User: The target is the adaptor protein ClpS core domain-containing protein from Emiliania huxleyi, and the binder is a nanobody. Everything said here about structure and binding comes from computation; none of it has been measured in a laboratory.
Target sequence: KFKLLLFNDTMNKREYVARILQQSVPGLTAADAYLIMQKAHKSGMAVVGVFELAEAYCDLLKAGGLIASVTEDE
Starting nanobody: QVQLQESGGGLVQAGGSLRLSCAASGYTISNYAVGWYRQAPGKEREFVAAINSIGITAYADSVKGRFTISRDNAKNTVYLQMNSLKPEDTAVYYCAASYWANPSKAYWGQGTQVTVSS

This is the structural model for those sequences.
């Protein structure tokens, strides 16, 4: 399983970022997506979660115009 | 019980085309991201393509321009159209989607073999 990361995004509106998160990553409520977006904005980066399919979600987030990456979850 | 069933694999000559299907039961695929993965003998499973709930698609660099993922919500089925096939595309192809109850985990299909001869 891999850790999915979201990075701060100055190009997209906050509402758009949260919507793309919720539509691409399973198990996120609207509130979860907003909190993750806010953490990325405040701290530069937020952990979205740990997923077996994290690479697919990362590539979907990037296709939606967001800045994302995966890293190994030890 | 959720099941994902791949079909459409087979033997094809290089340059040819195949369309894979992933039919879902017990699971409404239009609400989730669904992906295609592949595994060649002795190699790790690798990402191929995914589609999210609003139709945004993503592809591995090695298949961009040749493969197209799509979804038919009425049939609860995801497709992978594979064109311009190469011998290096030879693999077992799997579809996968997340568990509703534990989204960190995935449902995997049984896989369908694609063999591309030169």
């Amino acid at each position: 399983k891999f850790k999915l990361l979201l990075f701060n995004d100055t190009m997209n509106k906050r509402e758009y970022v949260a919507r793309i998160l919720q539509q691409s990553v399973p198990g996120l409520t609207a509130a979860d997506a907003y909190l993750i977006m806010q953490k990325a904005h405040k701290s530069g980066m937020a952990v979205v979660g740990v997923f077996e399919l994290a690479e697919a979600y990362c590539d979907l987030l990037k296709a939606g115009g967001l800045i994302a990456s995966v890293t190994e979850d030890e | 019980q959720v099941q994902l069933q791949e079909s459409g694999g087979g033997l094809v000559q290089a340059g040819g085309s195949l369309r894979l299907s992933c039919a879902a039961s017990g699971y409404t695929i239009s609400n989730y991201a669904v992906g295609w993965y592949r595994q060649a003998p002795g190699k790790e499973r690798e990402f191929v393509a995914a589609i999210n709930s609003i139709g945004i698609t993503a592809y591995a660099d090695s298949v961009k321009g040749r493969f197209t993922i799509s979804r038919d919500n009425a049939k609860n089925t995801v497709y992978l159209q594979m064109n311009s096939l190469k011998p290096e595309d030879t693999a077992v192809y799997y579809c996968a989607a997340s568990y509703w109850a534990n989204p960190s985990k995935a449902y995997w299909g049984q896989g369908t073999q694609v063999t591309v001869s030169s």
The first variant makes one change in CDR3, S98P. What does Ser98 do beforehand, and how does proline fare?

Advisor: The binder's Ser98 rests against the target's Pro26. With S98P, predicted affinity is higher, so proline is carried forward. Pro98 still packs on Pro26; a likely reason is that a nonpolar ring suits this nonpolar neighbor better than a polar hydroxyl does.

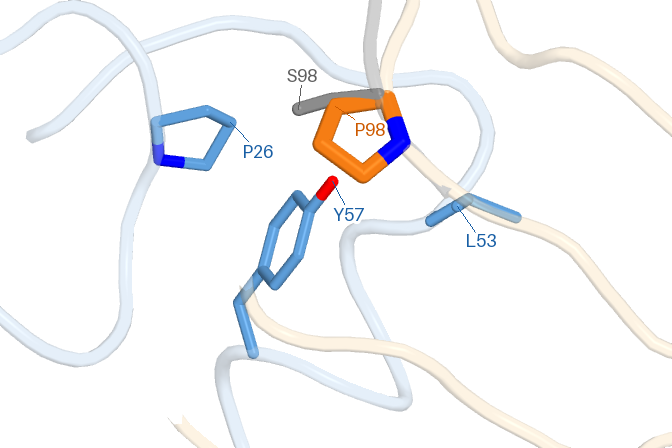
S98P in close-up, with the old side chain gray, the new one orange and the target's Pro26, Leu53 and Tyr57 blue. Dashes in these pictures mark polar contacts in a single prediction; the text counts only contacts that most of the models share.

User: Next, three changes together on the best design so far: S53G in CDR2, with S104A and A106V in CDR3. What is at stake?

Advisor: Binder Ser53 hydrogen-bonds to target Gln23 through both its backbone and its side chain. Ser104 bonds to Lys1 and, backbone to backbone, to Glu52. Ala106 packs on Glu52 and Leu53 and makes a backbone hydrogen bond to Glu52.

The combination is computed to be strongly unfavorable, and is dropped. Gly53 keeps only the backbone pairing with Gln23, Ala104 has just a slight contact with Glu52, and Val106 touches Leu53 alone. Elsewhere, binder Phe47 loses Glu55 and Ala96 loses Leu53. The lost hydrogen bonds probably contribute, but the three changes can't be separated here.

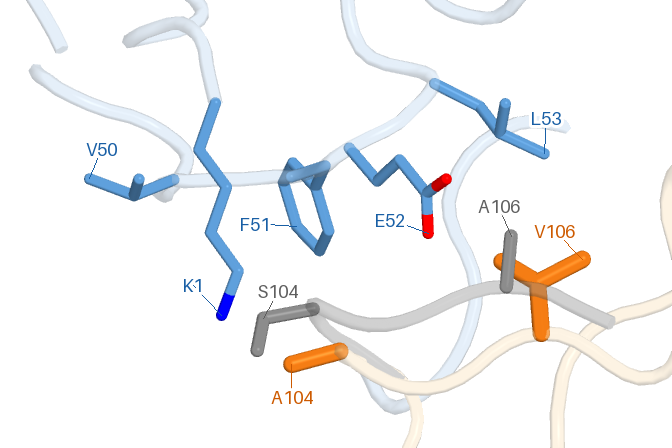
S104A and A106V beside the target's Lys1, Val50, Phe51, Glu52 and Leu53.

User: What about a single, subtle change in CDR2, I51L?

Advisor: Ile51 of the binder makes only marginal contact with the target's Leu60. Even so, predicted affinity is lower with leucine, and isoleucine stays. Leu51 has the same marginal contact, so the contacts don't explain the result. The two side chains are equal in size and differ only in shape.

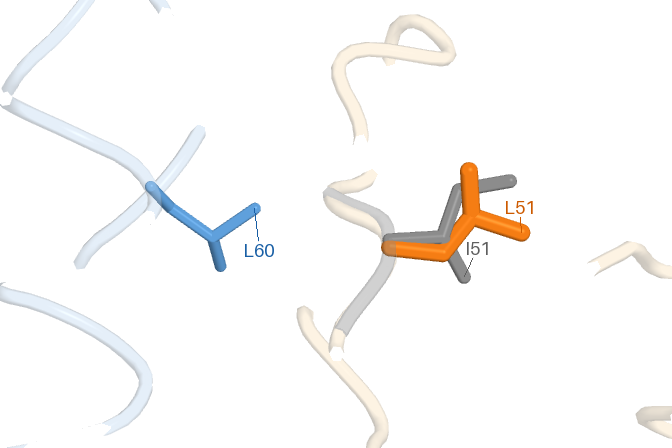
I51L beside the target's Leu60.

User: Now position 104 by itself: S104T, on the best design so far. Does the extra methyl group matter?

Advisor: Ser104 has two partners, a hydrogen bond to target Lys1 and a backbone pairing with Glu52. Predicted affinity is about the same with threonine, so serine is kept. Thr104 gives up the Lys1 bond, packs on Val50 instead and retains the Glu52 pairing. Perhaps the new nonpolar contact offsets the lost polar one.

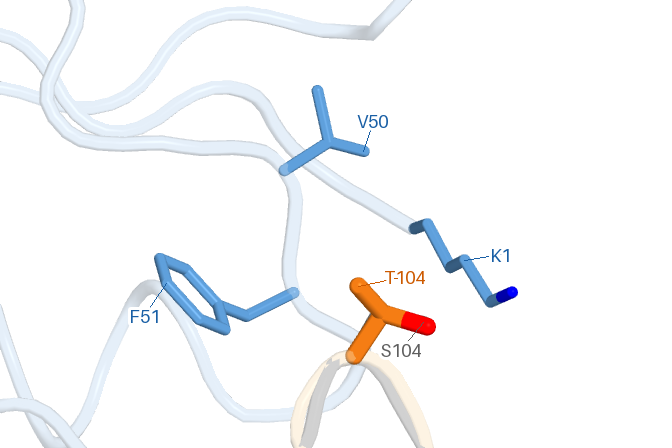
S104T near the target's Lys1, Val50 and Phe51.

User: And S104A, which removes the hydroxyl altogether?

Advisor: Again there is no real difference in the prediction, and the best design so far stands. Ala104 loses the hydrogen bond to the target's Lys1 and gains nothing in its place, yet the backbone pairing with Glu52 survives. That suggests the Lys1 bond is worth little in this model. It also means that losing the Ser104 side chain is unlikely, on its own, to account for the poor showing of the earlier triple variant.

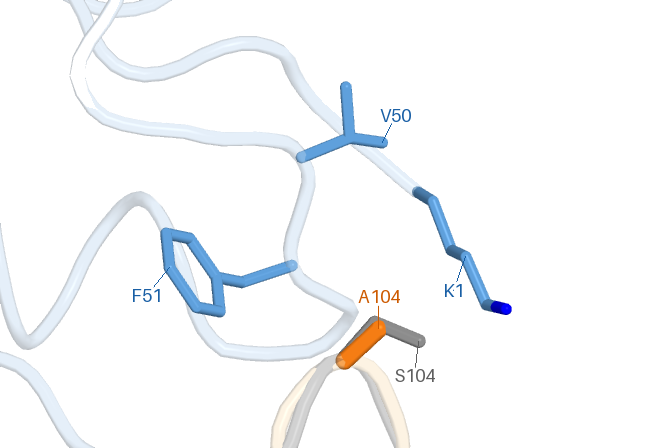
S104A near the target's Lys1, Val50 and Phe51.

User: The next variant has four larger changes: N52Y and S53T in CDR2, P98R and S104R in CDR3. What do the old residues hold?

Advisor: Binder Asn52 packs on the target's Gln23, Ser24 and Leu60 and hydrogen-bonds to Ser24. Ser53 bonds to Gln23, Pro98 packs on Pro26, and Ser104 reaches Lys1 and Glu52.

Predicted affinity is far lower, and none of the four is kept. The model finds no reliable placement for this variant, so its new contacts can't be read. Two added arginines near the target's positively charged Lys1 may be part of the problem, as may the bulk of tyrosine, but the set doesn't say which change matters.

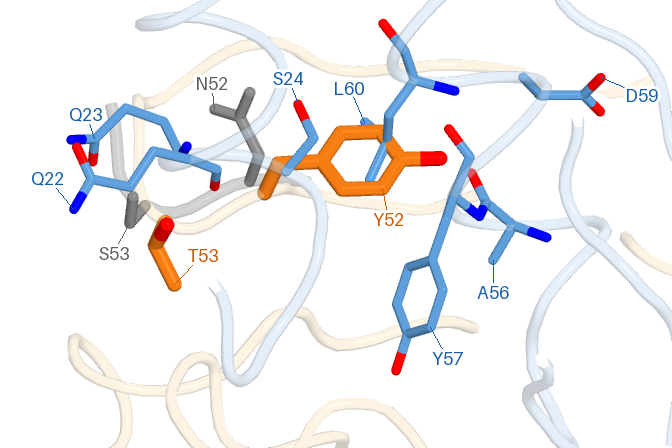
N52Y and S53T laid onto the earlier design's pose, near the target's Gln23, Ser24, Tyr57 and Leu60.

User: Then four changes within CDR2: I51T, N52Q, I56T and T57I. Which of these residues touch the target?

Advisor: Asn52 is the most engaged, with its contacts to Gln23, Ser24 and Leu60. Ile56 packs on the target's Ala63, while Ile51 and Thr57 make only glancing contact with the helix there.

This variant is computed to be highly unfavorable, so CDR2 stays as it was. Once more the model gives no dependable pose. Swapping two isoleucines for smaller, more polar threonines probably weakens nonpolar packing, though N52Q could matter as much.

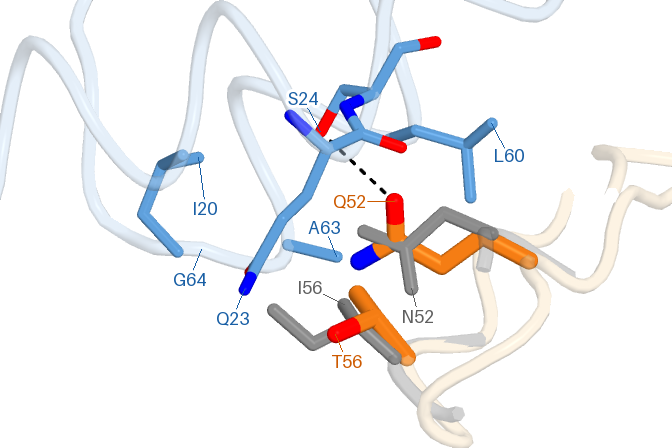
N52Q and I56T near the target's Gln23, Ser24, Leu60 and Ala63.

User: Another foursome, spread across all three loops: N31G and A33P in CDR1, I54V in CDR2, N102D in CDR3. What are the old contacts?

Advisor: Ala33 packs on the target's Tyr57, and Ile54 on Gln23. Asn31 and Asn102 have no steady contact with the target.

Predicted affinity is higher, and all four changes join the best design so far. Pro33 still packs on Tyr57 and now on Pro26 too; Val54 keeps Gln23. The binder's Ser53 loses a hydrogen bond to Gln23 but keeps its others. The wider nonpolar surface of Pro33 is a plausible source of the gain, though the other three changes can't be ruled out.

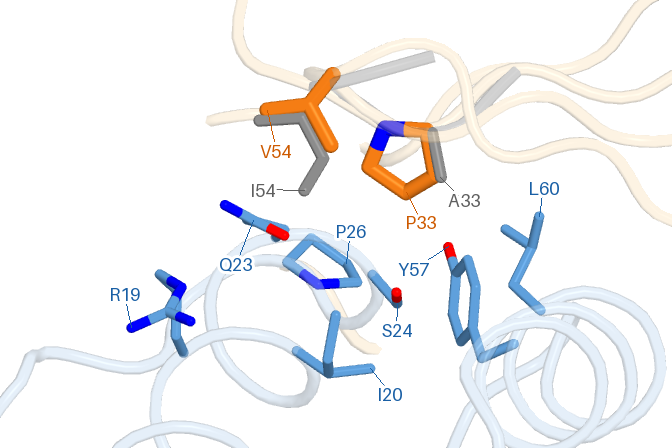
A33P and I54V near the target's Gln23, Pro26, Tyr57 and Leu60.

User: With proline now at 33, what happens with P33L, N52G and K105W together?

Advisor: Pro33 covers Pro26 and Tyr57, Asn52 has its packing and its hydrogen bond to Ser24, and Lys105 in CDR3 only grazes the target's Lys1 and Glu52.

The trio is computed to be very unfavorable and goes no further. No trustworthy pose comes out of the model. Glycine has no side chain with which to replace what Asn52 does, which may explain part of the loss; the shares of Leu33 and Trp105 are unknown.

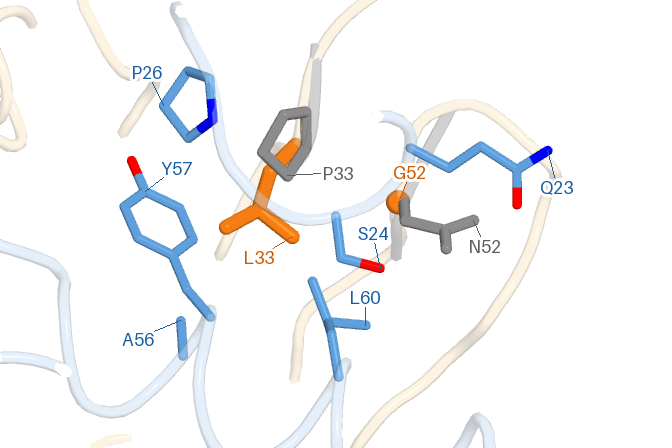
P33L and N52G laid onto the earlier design's pose, near the target's Gln23, Ser24, Pro26 and Tyr57.

User: The next variant has I29F in CDR1, G55D in CDR2, and Y99S and S104G in CDR3. Do these residues matter to the target?

Advisor: Only Ser104 has steady contacts, with Lys1 and Glu52. The other three sit away from any lasting contact.

Predicted affinity barely moves, so the best design so far is unchanged. Gly104 drops the Lys1 bond but keeps the backbone pairing with Glu52, in line with the earlier tests at this position. Binder Pro33 also loses its packing on Pro26. Any gains and losses among the four seem to cancel.

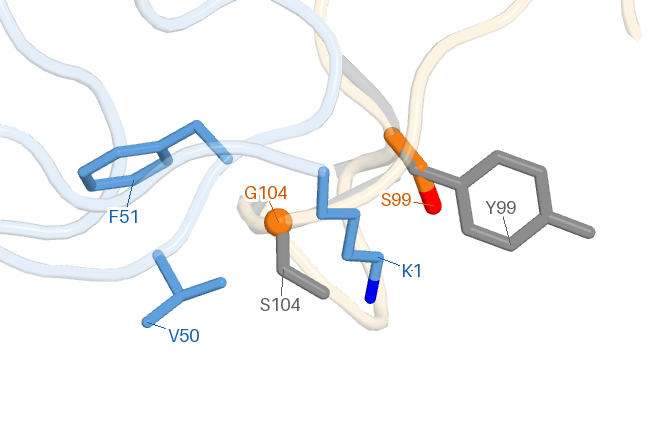
Y99S and S104G near the target's Lys1, Val50 and Phe51.

User: Two of those changes return, I29F and S104G, this time with W100T in CDR3. What does Trp100 do?

Advisor: Trp100 has no steady contact with the target, and neither does Ile29. Ser104 has its usual two partners.

This time predicted affinity is higher, and Phe29, Thr100 and Gly104 are all carried forward. The contacts offer no explanation: the only difference listed is the loss of the Lys1 bond, and the Glu52 backbone pairing remains. Trading an exposed aromatic for a small polar residue could help indirectly, but that is a guess, and the three changes arrive together.

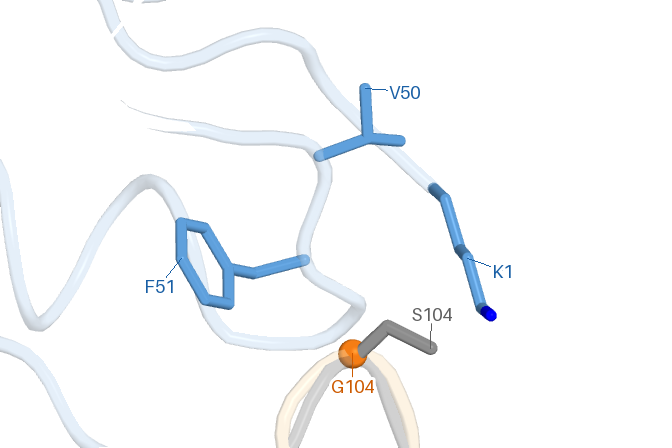
S104G near the target's Lys1, Val50 and Phe51.

User: Now V54S and I56T in CDR2, with P98A and P103D in CDR3. Which contacts are in play?

Advisor: All four binder residues touch the target: Val54 on Gln23, Ile56 on Ala63, Pro98 on Pro26, and Pro103 on Pro26 and Gly27.

Predicted affinity is far lower, and the four are set aside. Ser54 adds a hydrogen bond to Gln23, while Thr56 and Ala98 keep their old neighbors. Asp103 is the clearest shift, giving up Pro26 and Gly27 for a backbone hydrogen bond to Lys1. Putting a charge where a nonpolar ring had packed probably hurts, but the variant doesn't isolate it.

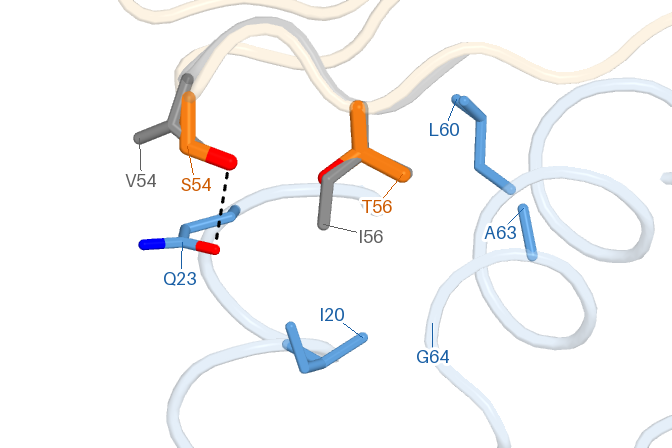
V54S and I56T near the target's Gln23, Leu60 and Ala63.

User: What about N52D in CDR2 with A97P, P98V and A106V in CDR3?

Advisor: Asn52 and Pro98 have the contacts already described, Ala97 lightly touches Leu53, and Ala106 holds Glu52 and Leu53.

The set is computed to be strongly unfavorable and isn't adopted. The model settles on no reliable pose. Asp52 would bring a negative charge in place of a neutral amide, a possible cause among four candidates.

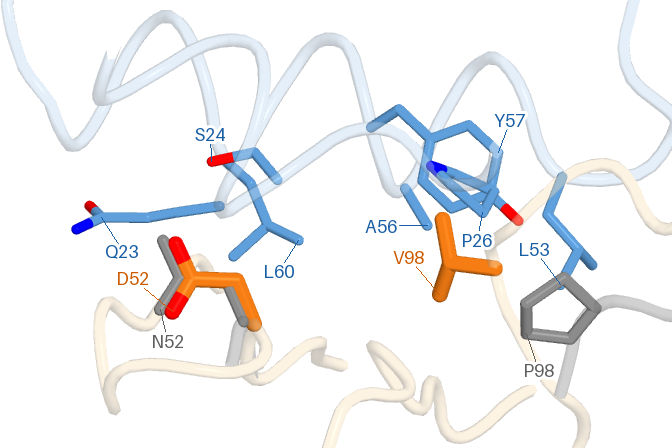
N52D and P98V laid onto the earlier design's pose, near the target's Gln23, Ser24, Pro26 and Leu53.

User: The next variant restores three starting residues, through F29I, P33A and G104S, and adds V34T in CDR1. What is given up, and what might come back?

Advisor: Pro33 packs on the target's Pro26 and Tyr57, and Gly104 pairs with Glu52 through its backbone. Phe29 and Val34 have no steady target contact.

Predicted affinity is lower, so the best design so far keeps its residues. Ser104 regains the hydrogen bond to Lys1 and packs on it as well, but Ala33 touches only Tyr57. The smaller nonpolar surface at 33 may outweigh the recovered polar contact, with the other two changes adding uncertainty.

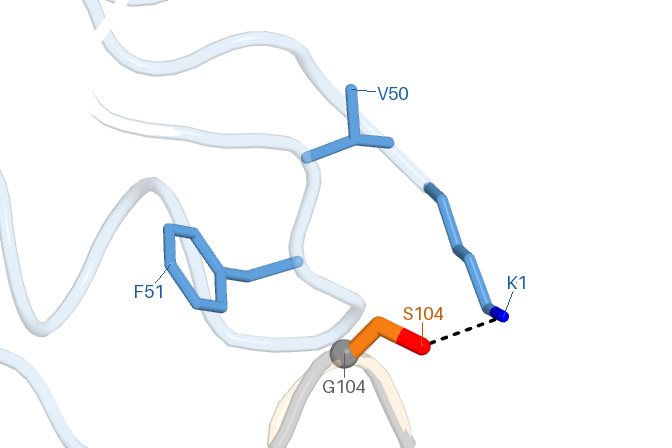
G104S near the target's Lys1, Val50 and Phe51.

User: Then P33K, N52Q, A58H and A96M. What do the two alanines do?

Advisor: Ala58 in CDR2 packs on the target's Asp59 and Leu60, and Ala96 in CDR3 on Leu53. Pro33 and Asn52 are already familiar contact residues.

Predicted affinity drops sharply, and all four changes are rejected. No pose is dependable enough to show new contacts. Every replacement is longer or bulkier than the residue it displaces, so crowding is a reasonable suspicion, but no single change can be blamed.

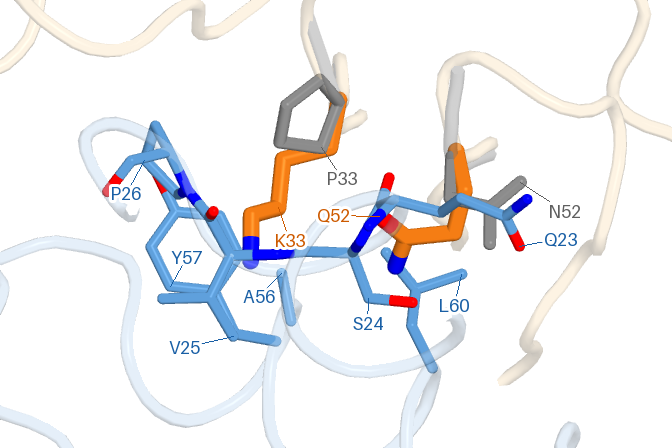
P33K and N52Q laid onto the earlier design's pose, near the target's Ser24, Pro26, Tyr57 and Leu60.

User: And a variant with big side chains: A50F, A58W and Y59R in CDR2, with P98Y in CDR3?

Advisor: Ala50 packs on the target's Ala56 and Leu60, Ala58 on Asp59 and Leu60, and Pro98 on Pro26. Tyr59 has slight contact with Asp59.

This too is computed to be highly unfavorable, and the best design so far holds. The model again offers no reliable pose. Large aromatics in place of two small alanines that sit against the target probably don't fit, though Arg59 and Tyr98 changed at the same time.

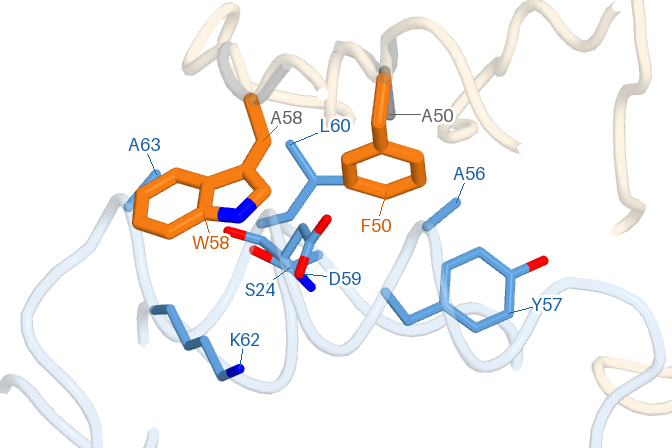
A50F and A58W laid onto the earlier design's pose, near the target's Ala56, Tyr57, Asp59 and Leu60.

User: Which design is the overall best, then?

Advisor: It is the one that gained S98P, then N31G, A33P, I54V and N102D, then I29F, W100T and S104G. Its predicted affinity is far higher than the starting nanobody's.
Final nanobody: QVQLQESGGGLVQAGGSLRLSCAASGYTFSGYPVGWYRQAPGKEREFVAAINSVGITAYADSVKGRFTISRDNAKNTVYLQMNSLKPEDTAVYYCAAPYTADPGKAYWGQGTQVTVSS

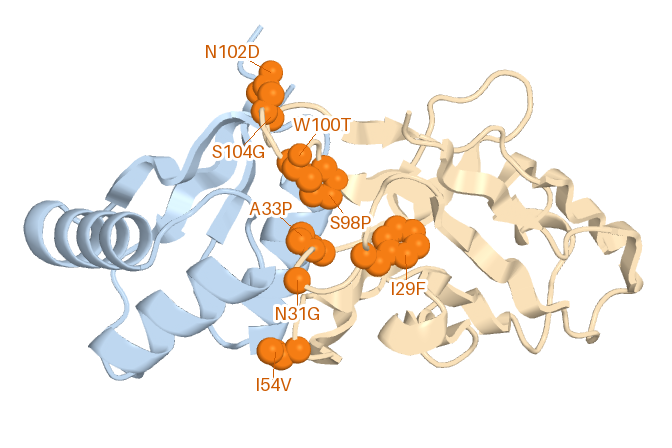
The whole final complex, with the target pale blue, the binder pale orange and the side chains that differ from the start as orange spheres.

User: What does this target want from a binder?

Advisor: The predictions favor compact, nonpolar side chains over much of the surface. Proline at 98 is the best supported, since it was tested alone; proline at 33 and at 103 also looks good against the target's Pro26, but only from grouped changes. Small alanines at 50, 58, 96 and 106 fit close to the target, and every variant that enlarged one of them did badly, always alongside other changes. Isoleucine is favored at 51, where leucine alone was worse, and probably at 56. At 54, valine is acceptable.

Polar contacts matter at fewer places. Asn52, with its hydrogen bond to Ser24, was never replaced successfully, whether by Tyr, Gln, Gly or Asp, though never tested alone. Ser53, bonded to Gln23, likewise looks worth keeping. At 104 the backbone pairing with Glu52 seems to count for more than the side chain: Thr and Ala each matched Ser, and Gly is in the best design.

The predictions advise against bulk at the alanines, and against charge at 33, 98 or 103, with the caution that those changes came in groups. Positions 29, 31, 100 and 102 lack steady target contact yet changed within improved designs, so residues outside the interface may still matter, for reasons the contacts don't reveal.